# Tuning a nanobody against a ParE-like toxin, one mutation at a time

A tryptophan sits on a helix of the target, with small alanines and charged side chains around it. The target is a ParE-like toxin domain protein from a type II toxin-antitoxin system of Bacillales, and the binder is a nanobody.

Target sequence: MSEYRYKLSSRAKQVLKKIKDKALLRRYQATMWAICERPFEGDPKVGDLGGVFTVGFRYVDGEHRVAYTVVEDGDTEPFVLILLVGTRENFYEELKRIWKGL

Starting nanobody: EVQLVESGGGLVQPGGSLTLSCAASGFSTSDDVMAWYRQAPGKKRELVAYILDDGFANYMDSVKGRFTISRDNAKNSVYLQMNSLRAEDTAVYYCAKLEWPDDPPDEYNYIYWGQGTLVTVSS

Predicted structure:
Amino acid sequence: MSEYRYKLSSRAKQVLKKIKDKALLRRYQATMWAICERPFEGDPKVGDLGGVFTVGFRYVDGEHRVAYTVVEDGDTEPFVLILLVGTRENFYEELKRIWKGL
Amino acid sequence: EVQLVESGGGLVQPGGSLTLSCAASGFSTSDDVMAWYRQAPGKKRELVAYILDDGFANYMDSVKGRFTISRDNAKNSVYLQMNSLRAEDTAVYYCAKLEWPDDPPDEYNYIYWGQGTLVTVSS
């Protein structure tokens, strides 16, 4: 079992629940699981998104991204918070909104 | 009952090659996500590679280009081909089966483990 578990933001959960393509869903599941196994191998973001990481994968419909942060507050078990998943269109603008509201 | 039996470990020189095998029973490897993990002495168990039910494979950065995960559905087996081996690849290697929920909001996956096979890379 990995040292980290993941939790989904409300928005990430909404996006994942709408996916009907089982193969795509498997790719997201594997990606989120692999993030928990090696959370600091993701692409670290900077500036307004400092503290956020992303991991991407190509699928038949284009590039998909998973954005996350590692939560380590010292009083509770650390976990990976999955902030947003999806394609590249408005991804980073929506990610900034989510991150700012945390 | 799910069982995973690894084999193929041994002593090998740096730069050498080794093929690990994982024989599965109690389930079909074609229906689930299969993975290889490794654990070096005094270190945490780490994911090395995984393969999805559709054949897509992924690797940790340090083994990318050197290791290949594969599946043989007829033998219900998963393999790890390890090339260009290095001292840091020394570890006990574990075959793993990930239990995938049908619903993606599940926060937990079950992992079933084999007993492991030792790989030693040394001069």

All structures here are predicted, and every effect on binding is computed from them rather than measured. Residues are numbered sequentially along each chain, not by an antibody scheme. Each variant is compared with the reference, the best design so far.

## 1. L98E

For the L98E variant, the predicted strength of binding shrinks sharply. Leu98, in the binder's CDR3, rests against the target's Trp33, and with glutamate there the complex cannot be modelled reliably. A charge is probably a poor replacement for a hydrophobic neighbour of that ring.

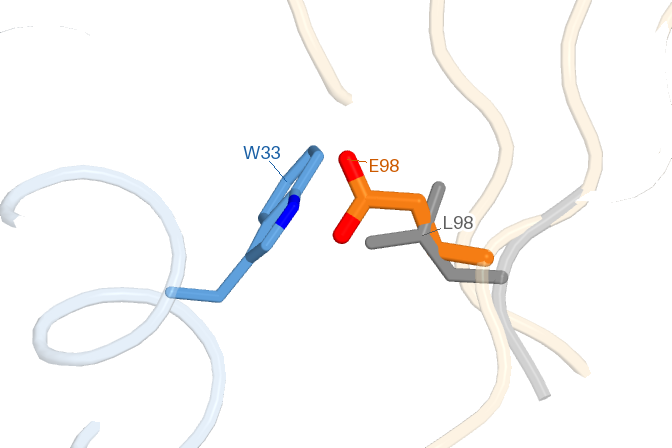
L98E laid onto the reference pose beside target Trp33, with the old side chain gray, the new one orange and the target blue. Only one of the repeated predictions is pictured each time, with dashes for its possible hydrogen bonds; the text follows the consensus of the predictions, so the two can differ.

## 2. D31Q

Checked in silico, D31Q looks like a wash. Aspartate and glutamine at this CDR1 position both only graze the target's Arg26, so the charge seems to matter little in this reference. Asp31 stays.

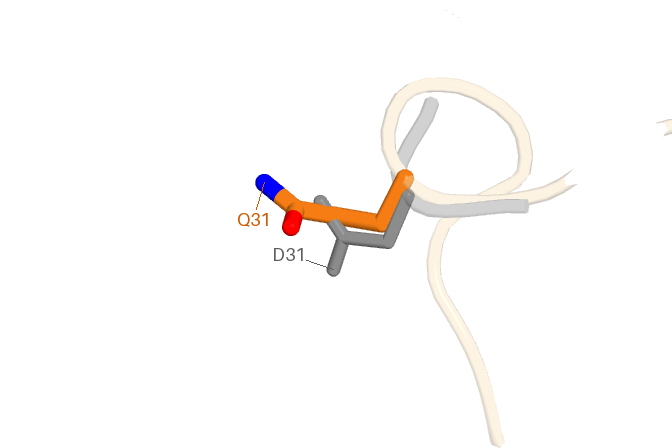
D31Q, with no target residue near enough to draw.

## 3. L52D

The L52D variant is expected to bind far less tightly than the reference. Leu52 in CDR2 lies against the target's Arg27 and Ala30, while the variant finds no dependable placement. Despite the nearby arginine, this spot appears to need nonpolar contact more than an opposite charge.

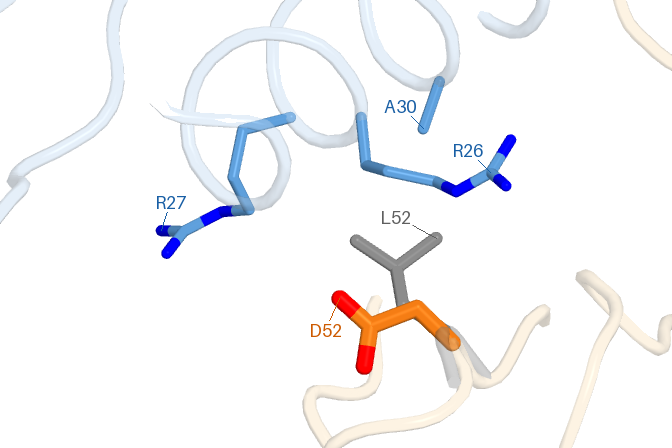
L52D laid onto the reference pose, near target Arg26, Arg27 and Ala30.

## 4. Y108E

Predicted binding after Y108E is much weaker. Tyr108 in CDR3 only brushes the target's Arg5, yet replacing it leaves the binding mode uncertain. So slight a contact does not explain so large a loss.

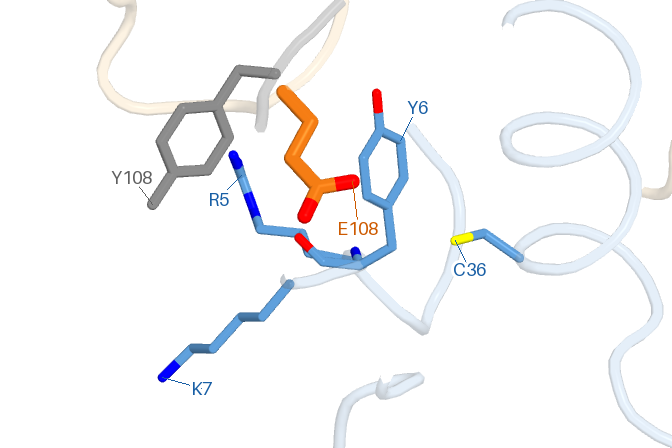
Y108E laid onto the reference pose, near target Arg5, Tyr6, Lys7 and Cys36.

## 5. L52I

In mutant L52I, modelled binding is preserved. Isoleucine keeps the contact with the target's Arg27 but gives up Ala30, while the binder's Trp100 picks up target Arg26. Hydrophobic character seems more important here than exact shape. The reference keeps Leu52.

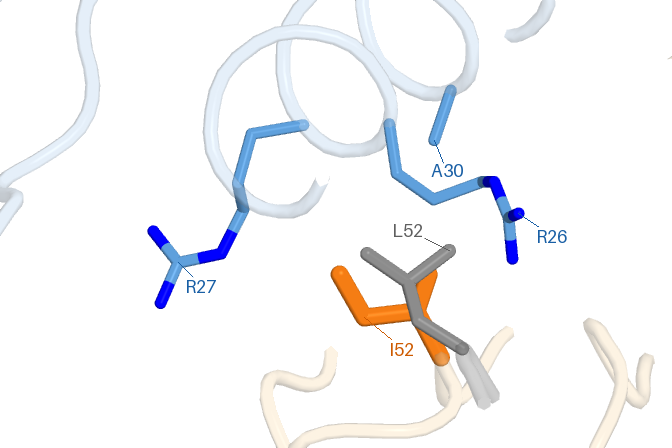
L52I beside target Arg26, Arg27 and Ala30.

## 6. Y50H

With Y50H, the binder is predicted to hold the target less firmly. Tyr50 in CDR2 covers the target's Ala30 and Trp33. The histidine variant yields no trustworthy pose, but its smaller, more polar ring plausibly suits this hydrophobic patch less well.

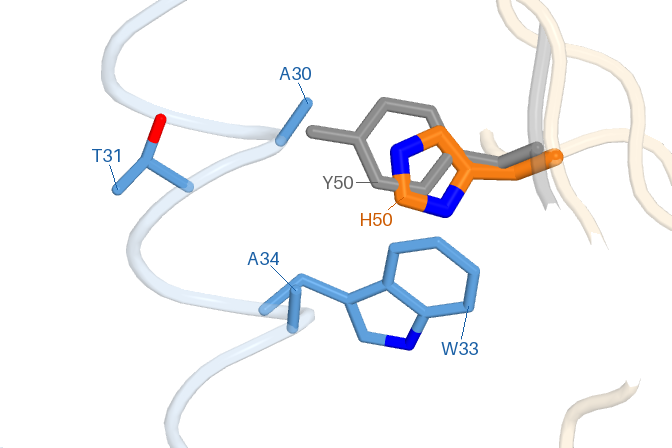
Y50H beside target Ala30, Thr31, Trp33 and Ala34.

## 7. D54L

For the D54L variant, the computed strength of binding drops. Either side chain at this CDR2 position hardly reaches the target's Ala23. Elsewhere, target Trp33 gains the binder's Val33 as a neighbour and loses its Trp100. These shifts offer no clear cause, though removing an acid near a basic stretch of the target may contribute.

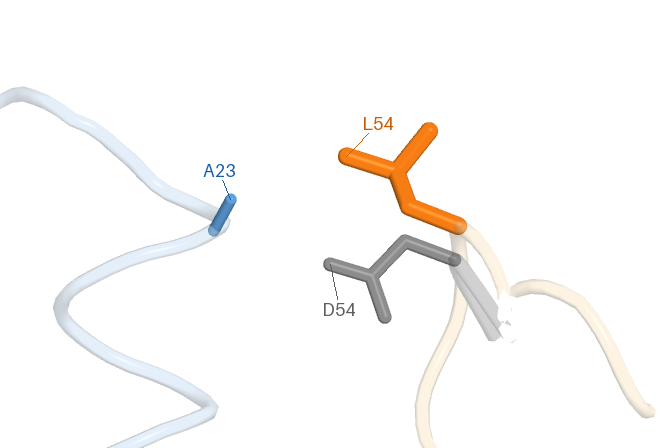
D54L beside target Ala23.

## 8. M34L

Checked in silico, M34L looks like an upgrade, and it becomes the reference. Neither methionine nor leucine at this CDR1 position makes lasting contact with the target, so the effect is probably indirect, perhaps through the nanobody's internal packing.

The binder's Val33 now meets target Trp33, its Asp54 forms a salt bridge with target Arg27, and its Asn58 hydrogen-bonds to target Arg38. The salt bridge from binder Asp53 to target Arg26 is lost.

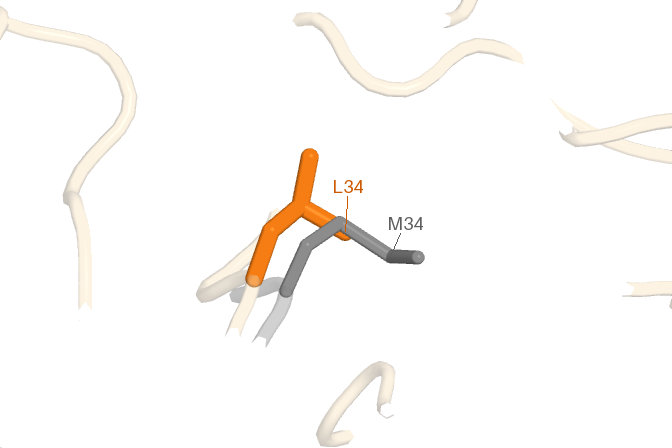
M34L, with no target residue within drawing range.

## 9. W100F

The W100F variant is expected to bind about as well as the reference. Phenylalanine at this CDR3 position touches the same target residues as tryptophan: Arg26, Gln29, Ala30 and Trp33. The larger ring system apparently adds little, and the reference is unchanged.

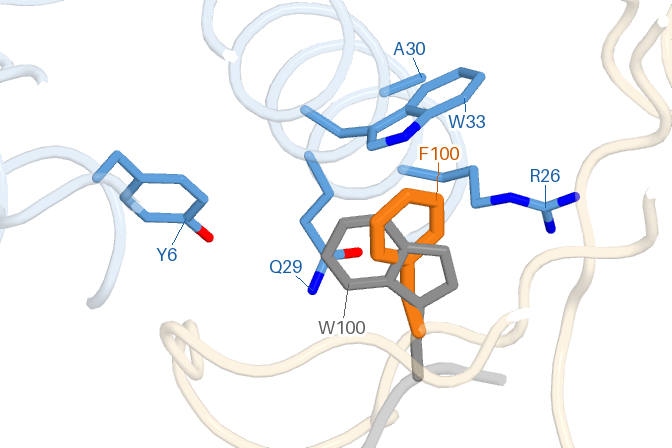
W100F among target Tyr6, Arg26, Gln29, Ala30 and Trp33.

## 10. P105D

Predicted binding after P105D is stronger, and the mutation is carried forward. Pro105 in CDR3 leans on the target's Leu16, whereas aspartate lies against its Lys13 and forms a salt bridge there.

The rest of the loop gains contacts too. The binder's Pro101 backbone and Asp102 side chain engage target Arg26, and its Asp103 pairs with target Lys17. A more acidic loop, freed from one proline's constraint, may fit this basic surface better.

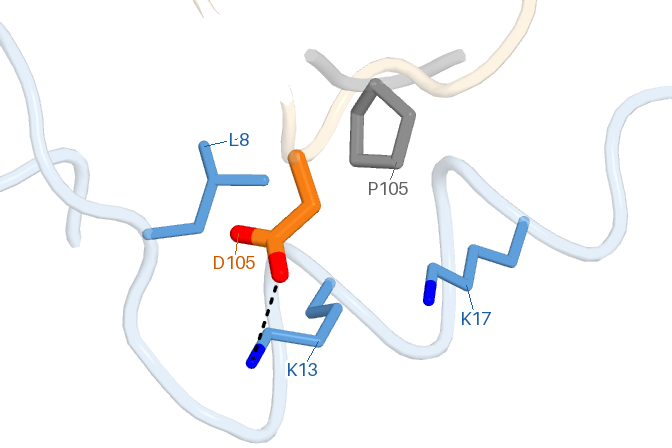
P105D near target Leu8, Lys13 and Lys17, with the previous binder laid onto the new pose.

## 11. Y108E

In mutant Y108E, now made from the updated reference, modelled binding is greatly diminished. Here the binder's Tyr108 both packs against and hydrogen-bonds to the target's Trp33, and glutamate again gives no reliable complex. A loss in both backgrounds suggests that the tyrosine may also support the shape of CDR3.

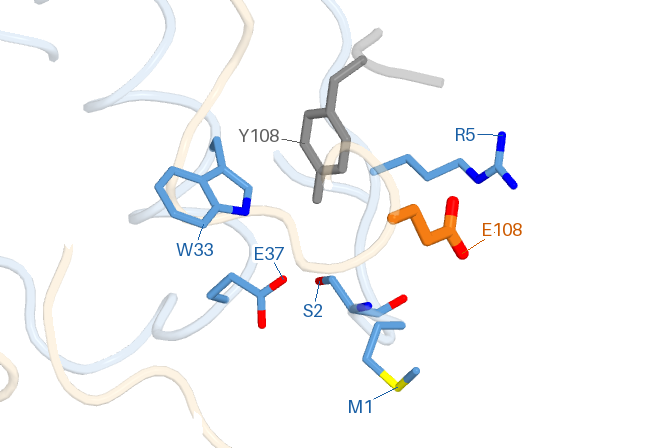
Y108E laid onto the reference pose, near target Arg5, Trp33 and Glu37.

## 12. Y50Q

With Y50Q, the binder is predicted to hold the target far less firmly. Tyr50 spans the target's Ala30, Trp33 and Ala34, while glutamine merely skims the alanines. Hydrogen bonds to target Trp33, Arg38 and Tyr6 also disappear elsewhere. As with histidine, the likely problem is the loss of a broad, largely nonpolar ring over the helix.

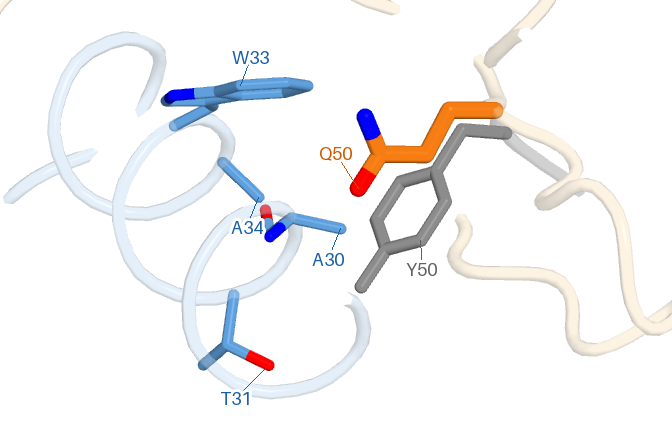
Y50Q beside target Ala30, Thr31, Trp33 and Ala34.

## 13. W100D

For the W100D variant, the predicted strength of binding shrinks. Aspartate trades tryptophan's broad packing for a salt bridge with the target's Arg26. The binder's Pro101 loses its backbone hydrogen bonds to target Arg26 and Gln29, although its Asp31 and Pro104 form new ones. A charge here may pull the loop into a less favorable arrangement.

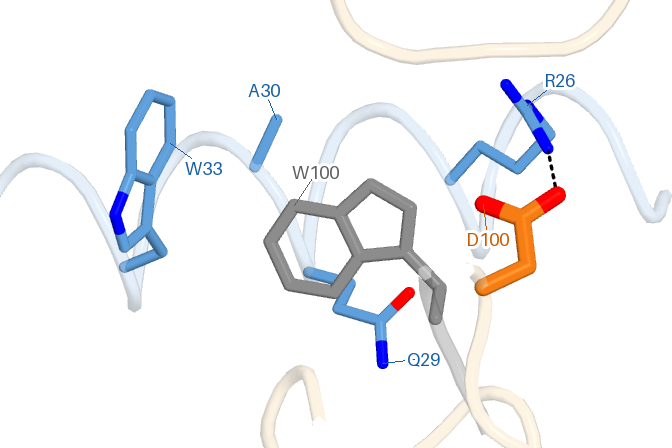
W100D among target Arg26, Gln29, Ala30 and Trp33.

## 14. Y59Q

Checked in silico, Y59Q looks like a downgrade. Tyr59 in CDR2 just reaches the target's Arg38, and glutamine makes no consistent contact. The binder's Glu46 gains a salt bridge to that arginine, but its Asn58 loses a hydrogen bond to it. Binder Leu47 also leaves target Ala34, and binder Asp61 loses a backbone hydrogen bond with target Glu41. The tyrosine may work by positioning its neighbours.

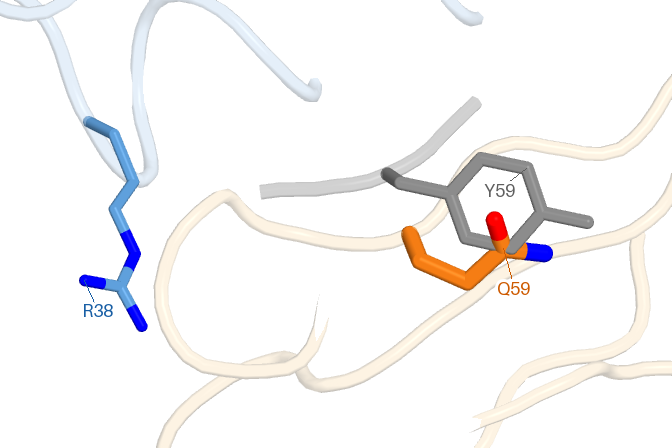
Y59Q beside target Arg38.

## 15. W100T

The W100T variant is expected to bind more tightly than the reference, and replaces it. Of tryptophan's target partners, threonine keeps only Arg26. The binder's Glu107 gains contact with target Tyr6, while its Tyr37 loses a hydrogen bond to target Trp33 and its Asp102 a salt bridge to target Arg26.

The contacts alone do not explain the gain. A small, neutral residue may let the loop settle while sparing the Pro101 backbone bond to target Arg26, which is lost with aspartate.

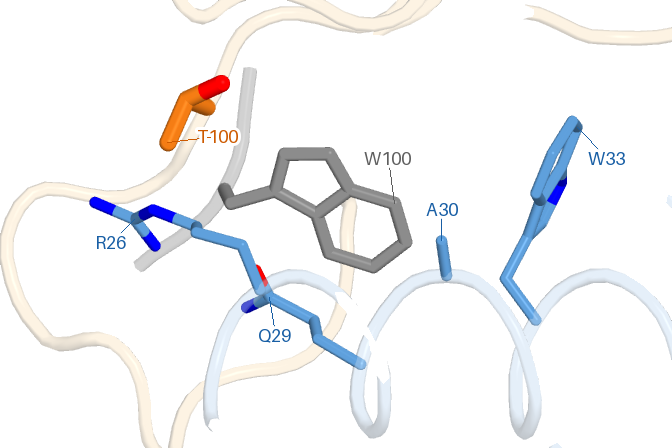
W100T among target Arg26, Gln29, Ala30 and Trp33.

## 16. Y59T

Predicted binding after Y59T is weaker. Threonine gives up tyrosine's light touch on the target's Arg38, which again swaps a hydrogen bond with binder Asn58 for a salt bridge with binder Glu46. The binder's Glu107 also slips off target Tyr6. The repeated swap supports an indirect role for Tyr59.

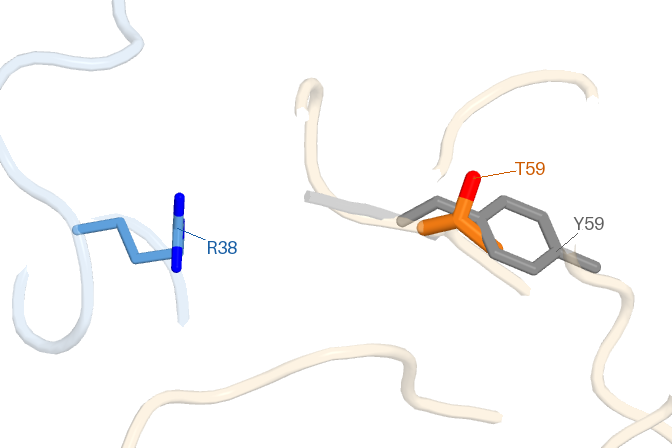
Y59T beside target Arg38.

## 17. Y50F

In mutant Y50F, modelled binding is preserved. Phenylalanine covers the target's Ala30, Trp33 and Ala34 as tyrosine does, and the binder's Leu47 adds contact with target Arg38. The ring appears to matter more than its hydroxyl. Tyr50 stays.

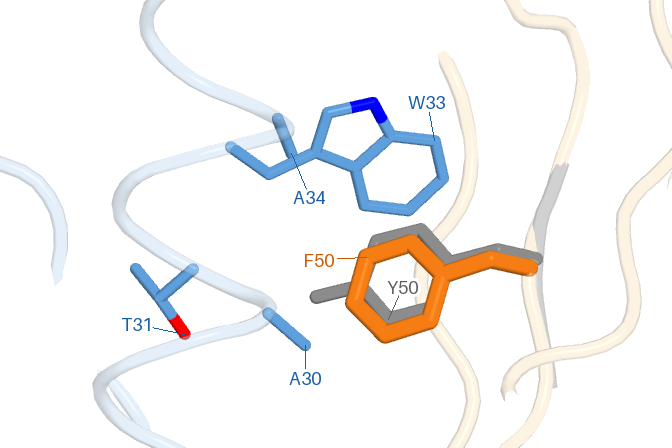
Y50F beside target Ala30, Thr31, Trp33 and Ala34.

## The final design and what the target wants

The best design of the series carries M34L, W100T and P105D, and is predicted to bind far better than the start.

Final nanobody: EVQLVESGGGLVQPGGSLTLSCAASGFSTSDDVLAWYRQAPGKKRELVAYILDDGFANYMDSVKGRFTISRDNAKNSVYLQMNSLRAEDTAVYYCAKLETPDDPDDEYNYIYWGQGTLVTVSS

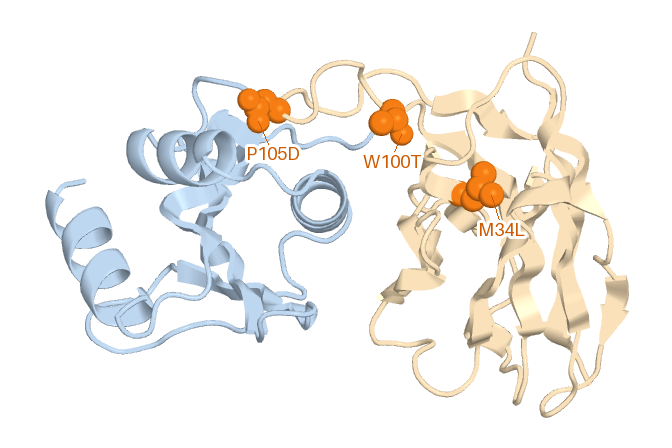
The final complex, with the target pale blue, the binder pale orange and the side chains changed from the start as orange spheres.

The predictions favor a hydrophobic and aromatic cover over the target's Trp33 and neighbouring alanines. On the binder, that means leucine at 98, tyrosine at 108, tyrosine or phenylalanine at 50, and leucine or isoleucine at 52. The binder's Val33, Tyr37 and Leu47 complete the cover, though no variant tests them.

Around this patch, the models favor acids facing the target's basic residues: binder Asp54 pairs with target Arg27, and binder Asp105 ends up paired with target Lys17. They also prefer a small, neutral threonine at binder position 100, along with Leu34 and Tyr59, which seem to act indirectly.

The predictions argue against acids at binder positions 52, 98, 100 and 108, histidine or glutamine at 50, leucine at 54, and smaller polar replacements for Tyr59.